The target is a toxin from Gammaproteobacteria.

Target sequence: MSEYRLSEAAEQDLRDMYEFGFREFGELQADQFYNKLFDRIELMIDSPMLGKAADEIYPGLRRFEFTPYVVFYQIKDYGIYVLRLLRQSQIVKARHFETSLESDS

Starting nanobody, numbered sequentially along the chain: QVQLQESGGGLVQAGGSLRLSCAASGRTYLILVMGWFRQAPGKEREFVAAVLWIIGITYYADSVKGRFTISRDNAKNTVFLQMNSLKPEDTAVYYCAGLRDADYYTNAEDYDYWGKGTQVTVSS

Folding the sequences together gives this model.
């Protein structure tokens, strides 16, 4: 396993996260938070089982915490597929992931 | 391992336009920032523009704001620099560069991957 891929929804979630952080805390903090997230994604590529199963939400879904967010992903033959980045306080339902799924599971 | 290759340079009259391209290949998911730098004869490389590779947020040096536009393609394997209202002062070798971190994107010494450069010459 050597790479990650992002759904279109996850890319938008990342943009929203960055723009929120930039507006509230400034560019330096937004950049640092963005870097730390991708450091964690790189760790998850190497050790995808470090996250937790989230099958109760959608079969095959996994998650890891990155406060104040949760990153939802699936394990794939190439590495990980990141479906969403959602706030920890958010009520999460299966519909949040249905349009983000790769067809080749 | 990432490879970067610039194209689109050339000779243009002042006030003209050029569009530079930079094709990225290899492990491009390692890149968080794509940047353009330029180097005139006898000068240090200077920052021109950068884009956060994945989310498309852009930054510019003051000397090019309003004239240059950095962008990326949908497949995230090519970055562009649209250069309008060119001046003789824009004459330089333009370099595409890739950076694994999102901070310090204006500092050439921190970039991890570099193209070979493409010459832009603006005649008066």
């Amino acid at each position: 396993m050597s790479e990650y891929r992002l759904s279109e929804a996850a890319e938008q979630d990342l943009r929203d996260m960055y723009e929120f952080g930039f507006r509230e805390f400034g560019e330096l903090q937004a950049d640092q938070f963005y870097n730390k997230l991708f450091d964690r994604i790189e760790l998850m590529i190497d050790s995808p089982m470090l996250g937790k199963a989230a099958d109760e939400i959608y079969p095959g879904l996994r998650r890891f915490e990155f406060t104040p967010y949760v990153v939802f992903y699936q394990i794939k033959d190439y590495g990980i597929y990141v479906l969403r980045l959602l706030r920890q306080s958010q009520i999460v339902k299966a519909r949040h992931f249905e349009t983000s799924l790769e067809s080749d599971s | 391992q990432v490879q970067l290759q610039e194209s689109g340079g050339g000779l243009v009259q002042a006030g003209g336009s050029l569009r530079l391209s930079c094709a990225a290949s290899g492990r491009t998911y390692l890149i968080l920032v794509m940047g353009w730098f330029r180097q005139a004869p006898g000068k240090e490389r200077e920052f021109v523009a950068a884009v956060l590779w994945i989310i498309g947020i852009t930054y510019y040096a003051d000397s090019v704001k309003g004239r240059f536009t950095i962008s990326r393609d949908n497949a995230k394997n090519t970055v562009f620099l649209q250069m309008n209202s060119l001046k003789p002062e824009d004459t330089a070798v333009y370099y595409c560069a890739g950076l694994r971190d999102a901070d310090y994107y204006t500092n050439a010494e921190d970039y991890d991957y570099w193209g070979k450069g493409t010459q832009v010459t603006v005649s008066s």

Nothing was measured in a lab: every structure was predicted, and each effect was judged by a computed score for the interface.

## Trial 1: Y29F

The first edit, Y29F, removed a hydroxyl from the binder's CDR1 loop. Y29 lay against target E3 and Y4, hydrogen bonding to the target's S2 backbone and, through its own backbone, to Y4.

The variant was superior by the score and became the parent sequence. F29 gave up the S2 bond but kept the rest, while a salt bridge between binder K76 and target E11 disappeared. The ring and backbone seem to have been the useful parts of the tyrosine.

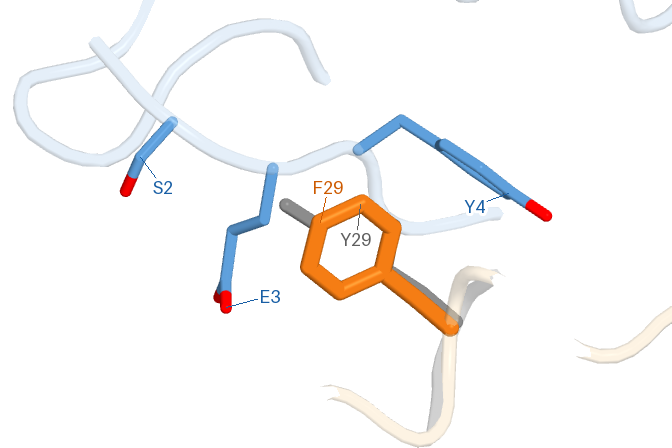
Y29F beside target S2, E3 and Y4, with the old side chain in gray, the new one in orange and target residues in blue. The close-ups each come from a single predicted structure, whose polar contacts are dashed; the discussion ignores those that don't recur across predictions.

## Trial 2: A102V

A102V enlarged a CDR3 alanine that touched target Y34 and made a backbone hydrogen bond to target N35.

By the score, valine was superior, and it was carried forward. It kept both contacts and reached target D31, probably filling space that alanine left open. Nearby, binder R100 gained target F38 and a salt bridge to D39, although some packing against target E27 was lost.

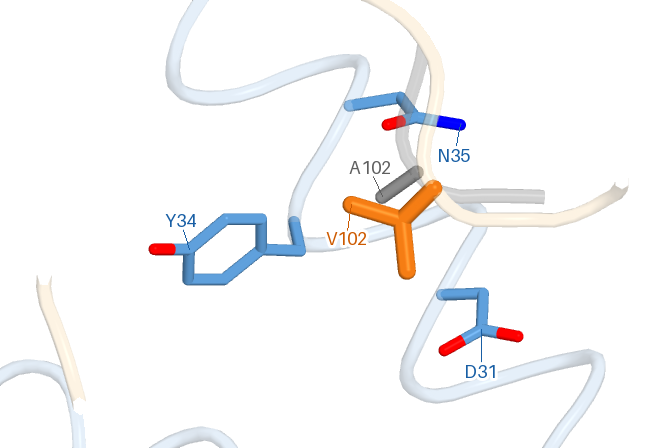
A102V with target D31, Y34 and N35.

## Trial 3: F29L, I55F and V102I

This trial combined F29L, I55F and V102I. Binder F29 had rested on target E3, Y4 and I45, and binder V102 on target D31 and Y34. In CDR2, I55 sat among target L14, R15, Y18 and Y34.

The result was far inferior by the score and was discarded. No reliable binding pose emerged, so the loss could not be traced to one edit. All three positions stayed hydrophobic, which suggests that shape mattered too.

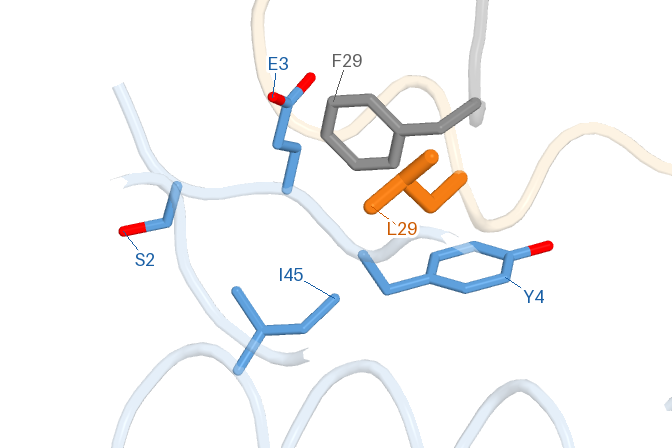
F29L with target S2, E3, Y4 and I45.

## Trial 4: D101N

D101N removed the negative charge from a CDR3 residue that leaned on target N35.

The score was essentially unchanged, and the parent sequence stayed. Asparagine touched N35 as aspartate had, so this contact apparently did not need the charge.

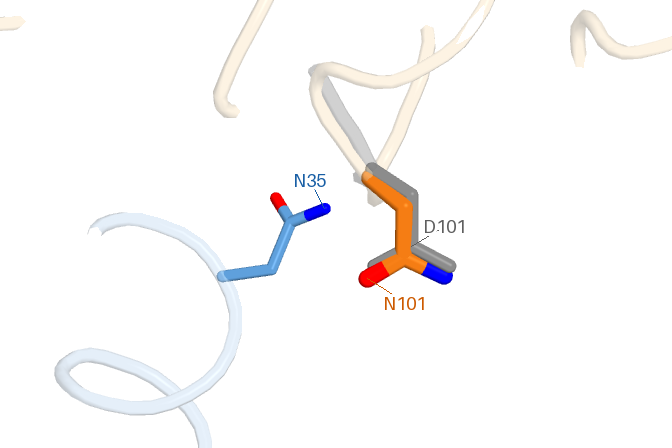
D101N next to target N35.

## Trial 5: R27D and G56P

R27D reversed the charge of a CDR1 residue touching target M1, while G56P replaced a CDR2 glycine that grazed target R15.

The pair proved far inferior by the score and was dropped. The binder could no longer be placed with confidence. Proline restricts the backbone and may have distorted the loop beside binder I55, but the charge reversal could also have been responsible.

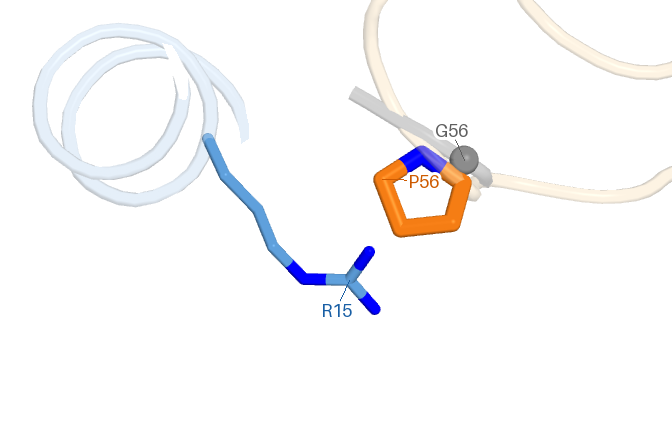
G56P near target R15, with the variant laid onto the pose of the parent sequence.

## Trial 6: L32N

In CDR1, L32 nestled against the aromatic rings of target Y34 and F38. L32N substituted a polar side chain of similar size.

Asparagine was inferior by the score, so leucine stayed. N32 still reached Y34 but lost F38. An amide is probably a poor partner for these rings, since burying it costs hydrogen bonds to water.

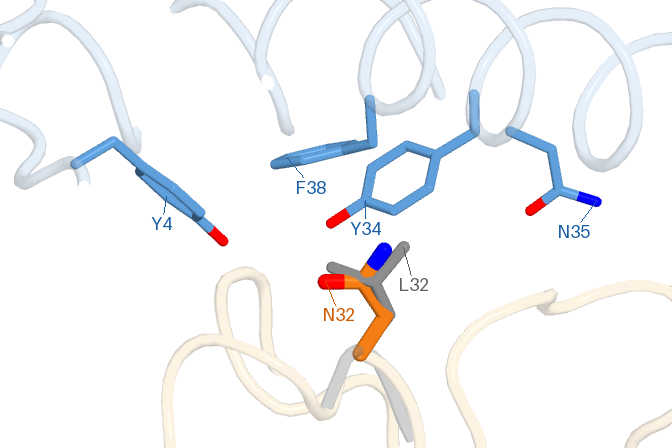
L32N with target Y4, Y34, N35 and F38.

## Trial 7: L32N, I54T and R100K

Here L32N came with I54T and R100K. All three original residues touched target F38. Binder L32 also met target Y34, binder I54 met target L6 and E11, and binder R100 formed salt bridges with target D39 and E42.

By the score this variant was far inferior, and it was set aside. N32 retained both aromatic neighbors, while K100 kept the salt bridges but lost F38. T54 traded L6 and E11 for target Y4 and a hydrogen bond to Y34, and binder F29 lost its backbone bond. The drop exceeded that of L32N alone, perhaps because more of the nonpolar cover around F38 was gone.

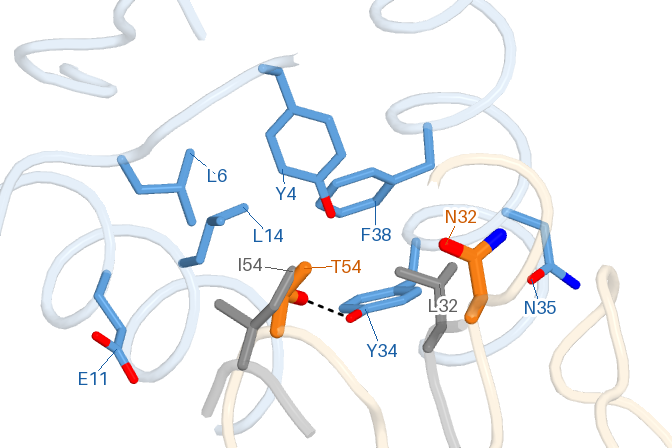
I54T and L32N among target Y4, L6, E11, Y34 and F38.

## Trial 8: F29W

F29W put a larger ring system where the binder's phenylalanine met target E3, Y4 and I45.

Tryptophan came out inferior by the score and was not kept. It held on to E3 and Y4 but touched target S2 in place of I45, and binder R100 lost target F38 and D39. With tyrosine also trailing phenylalanine, the site appeared to prefer a plain, single ring.

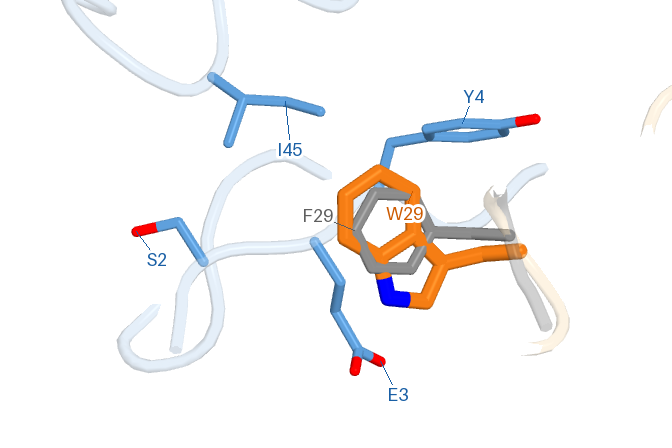
F29W with target S2, E3, Y4 and I45.

## Trial 9: L52M, D101N and T106E

L52M changed a CDR2 leucine that rested on target Y18. It came with two CDR3 edits: D101N, beside target N35, and T106E, at a position with no consistent target contact.

Together they were superior by the score, and all three entered the parent sequence. M52 spanned target Y18 and Y34, N101 still touched N35, and E106 stayed off the interface. Binder Y59 lost its hydrogen bond to Y18, and binder R100 lost target F38 and D39. Methionine's flexible reach toward a second ring is a plausible explanation, though that edit was not tested alone.

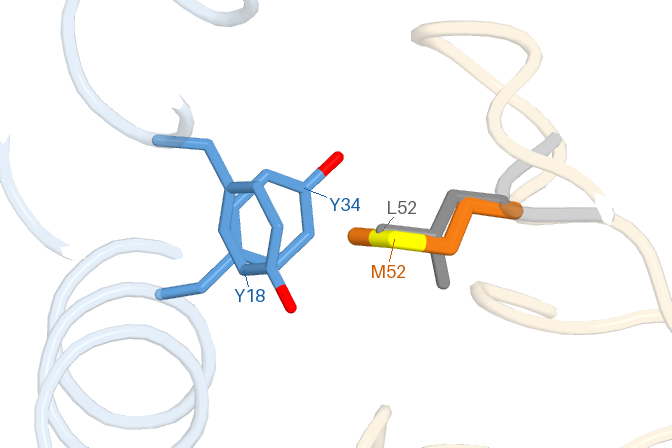
L52M with target Y18 and Y34.

## Trial 10: F29L and I55T

F29L and I55T shrank two binder side chains. The phenylalanine had contacted target E3, Y4 and I45, and the isoleucine target L14, R15, Y18 and Y34.

The variant was rejected as far inferior by the score. L29 lost I45 and the backbone bond to Y4, while T55 lost L14 and Y18. Both sites seem to have been underfilled, but their shares of the loss could not be separated.

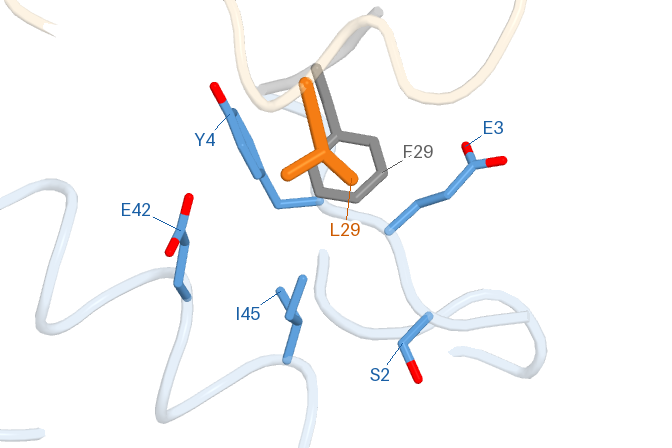
F29L with target S2, E3, Y4, E42 and I45.

## Trial 11: L32N and D110S

L32N again replaced the binder leucine lying against target Y34 and F38, now alongside D110S, at a CDR3 position without a regular target partner.

This pair was inferior by the score, leaving the parent sequence in place. N32 only brushed target Y4, Y34 and F38, and S110 found no partner either. The result resembled L32N alone, pointing to looser packing at position 32.

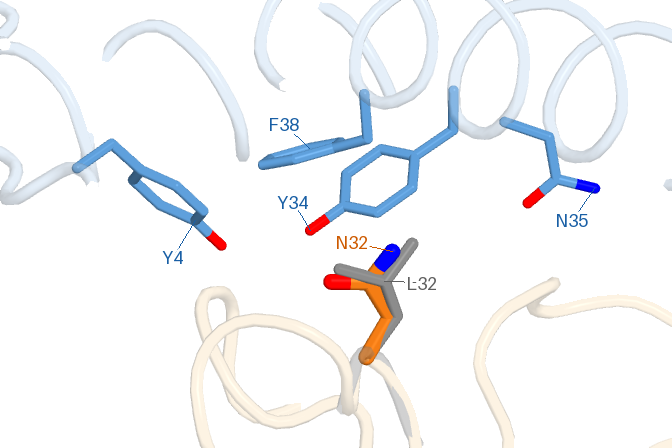
L32N near target Y4, Y34, N35 and F38.

## Trial 12: F29Y, L32N and N101Y

F29Y restored the binder's original tyrosine beside target E3, Y4 and I45. It was joined by L32N, at the contact with target Y34 and F38, and N101Y, at the contact with target N35.

By the score, the combination was far inferior and went no further. Y29 regained its bond to target S2 but lost the backbone bond to Y4, and N32 lost F38. Binder Y101 and R100 added a hydrogen bond and a salt bridge, respectively, to target D39. These polar gains apparently could not offset two residues that had each fared poorly before.

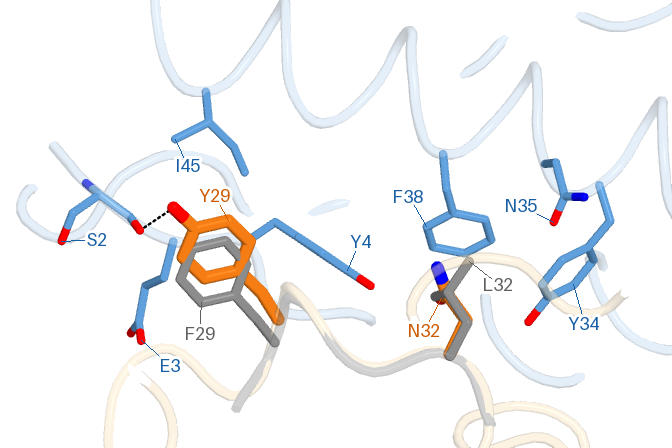
F29Y and L32N with target S2, E3, Y4, Y34, F38 and I45.

## Trial 13: W53V and L99K

W53V in CDR2 and L99K in CDR3 replaced two hydrophobic residues, neither of which was in lasting contact with the target.

The new sequence was superior by the score and took over as the parent sequence. Neither replacement engaged the target, and binder D103 lost its hydrogen bond to target N35. The contacts do not explain the gain, although an effect on loop shape is possible.

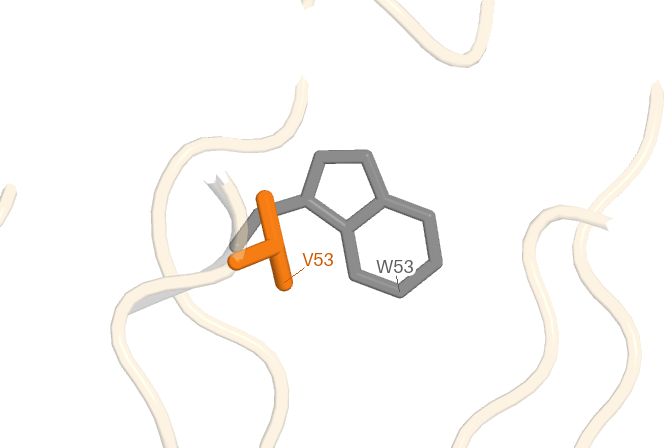
W53V, with no target residue close enough to be drawn.

## Trial 14: I55E

I55E introduced a negative charge where the binder's isoleucine sat among target L14, R15, Y18 and Y34, its backbone hydrogen bonded to R15.

Glutamate was far inferior by the score and was discarded. The prediction gave no dependable pose. Although R15 might look like a salt bridge partner, the surrounding leucine and aromatic rings probably make this a costly place to bury a charge.

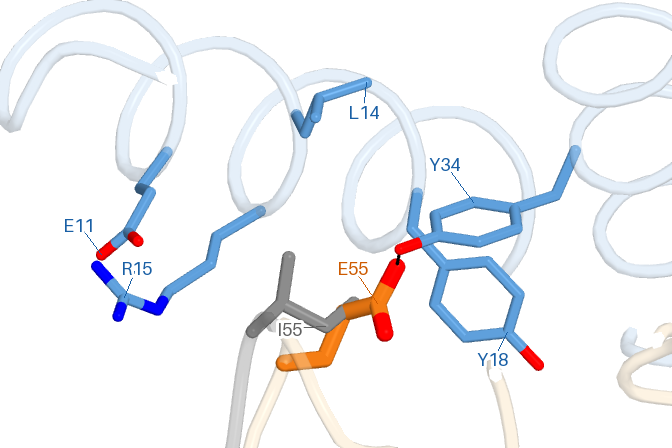
I55E with target E11, L14, R15, Y18 and Y34.

## Trial 15: I54F

Next door, I54F placed a ring where the binder's isoleucine touched target L6, E11 and F38.

The two were about level by the score, so isoleucine remained. F54 kept L6 and F38 and exchanged E11 for target Y4. This position seemed to have room for more than one hydrophobic shape.

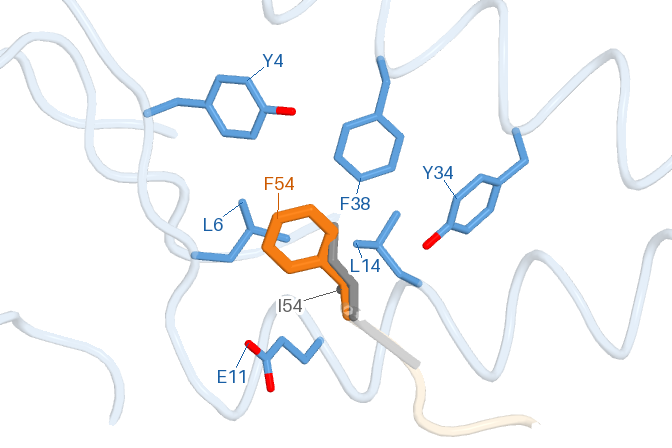
I54F among target Y4, L6, E11, L14, Y34 and F38.

## Trial 16: V102Y and D103S

V102Y enlarged the CDR3 valine that lay against target D31 and Y34. D103S shortened its neighbor, which only skimmed target D31 and N35.

Far inferior by the score, this variant was dropped. Y102 kept the valine's contacts, and S103 grazed only D31. Elsewhere, binder L32 and M52 both lost target Y34, and binder I55 lost its backbone bond to target R15. The bulky tyrosine may have crowded other residues away from Y34, though D103S could have contributed.

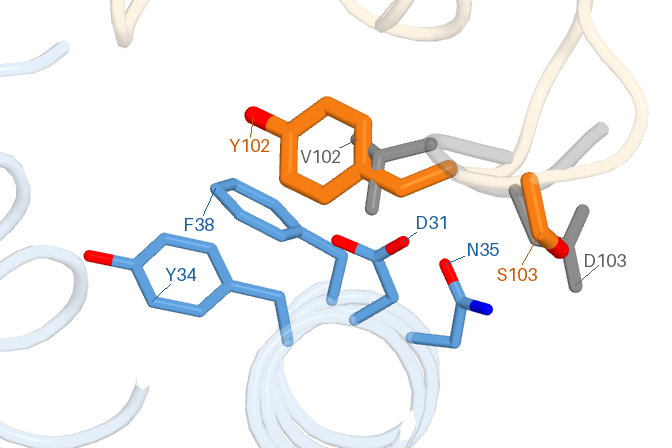
V102Y and D103S with target D31, Y34, N35 and F38.

## Trial 17: N101R

N101R put a long, positively charged side chain in place of the binder asparagine touching target N35.

The score showed no real difference, and the edit was not adopted. R101 kept N35, and both it and binder R100 formed salt bridges with target D39. Aspartate, asparagine and arginine had now performed alike in single edits, suggesting that charge mattered little here.

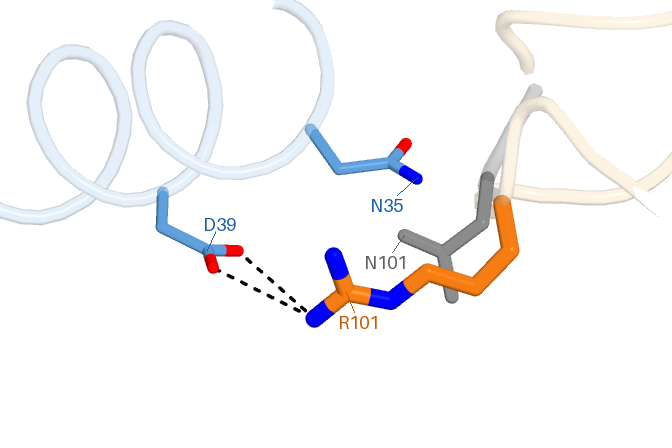
N101R with target N35 and D39.

## Trial 18: M52S

M52S cut back the binder methionine that spanned target Y18 and Y34.

Serine was inferior by the score, and methionine was retained. S52 had no stable contact with the target, and the backbone bond to target R15 shifted from binder I55 to I54. New hydrogen bonds elsewhere, to target E27 and N35, apparently did not make up for the lost packing on the two rings.

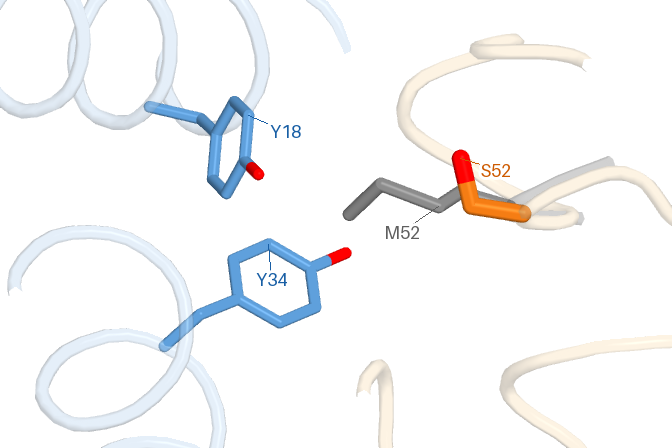
M52S with target Y18 and Y34.

## The final design

The best design came from trial 13 and was far superior to the start by the score, with a confidently predicted interface. It carried Y29F, L52M, W53V, L99K, D101N, A102V and T106E.

Final sequence: QVQLQESGGGLVQAGGSLRLSCAASGRTFLILVMGWFRQAPGKEREFVAAVMVIIGITYYADSVKGRFTISRDNAKNTVFLQMNSLKPEDTAVYYCAGKRNVDYYENAEDYDYWGKGTQVTVSS

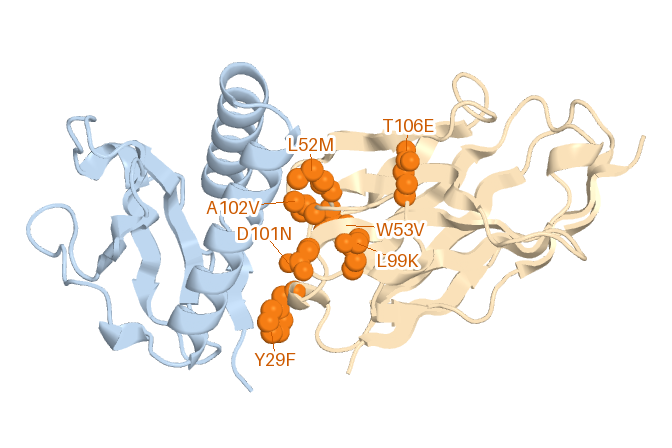
The whole final complex, with the target in pale blue, the binder in pale orange and side chains that differ from the start as orange spheres.

## What this target wants

The predictions favored well-fitted hydrophobic side chains over the target's Y4, Y18, Y34 and F38. In the binder's CDR1, that meant phenylalanine at 29 and leucine at 32. In CDR2, it meant methionine at 52, isoleucine or phenylalanine at 54, and isoleucine at 55, with I57 also resting on target Y18. In CDR3, valine suited 102. Backbone hydrogen bonds from binder positions 29, 55 and 102 accompanied this packing, as did a salt bridge from binder R100 to target E42.

The predictions disfavored small polar residues at binder positions 32 and 52, a negative charge at 55, and tyrosine or tryptophan at 29. Leucine at 29, threonine at 54 or 55, proline at 56 and tyrosine at 102 also deserve caution, though they appeared only in combinations. Extra salt bridges to target D39 brought no clear benefit, so the predictions favored fitting the nonpolar surface before adding polar contacts.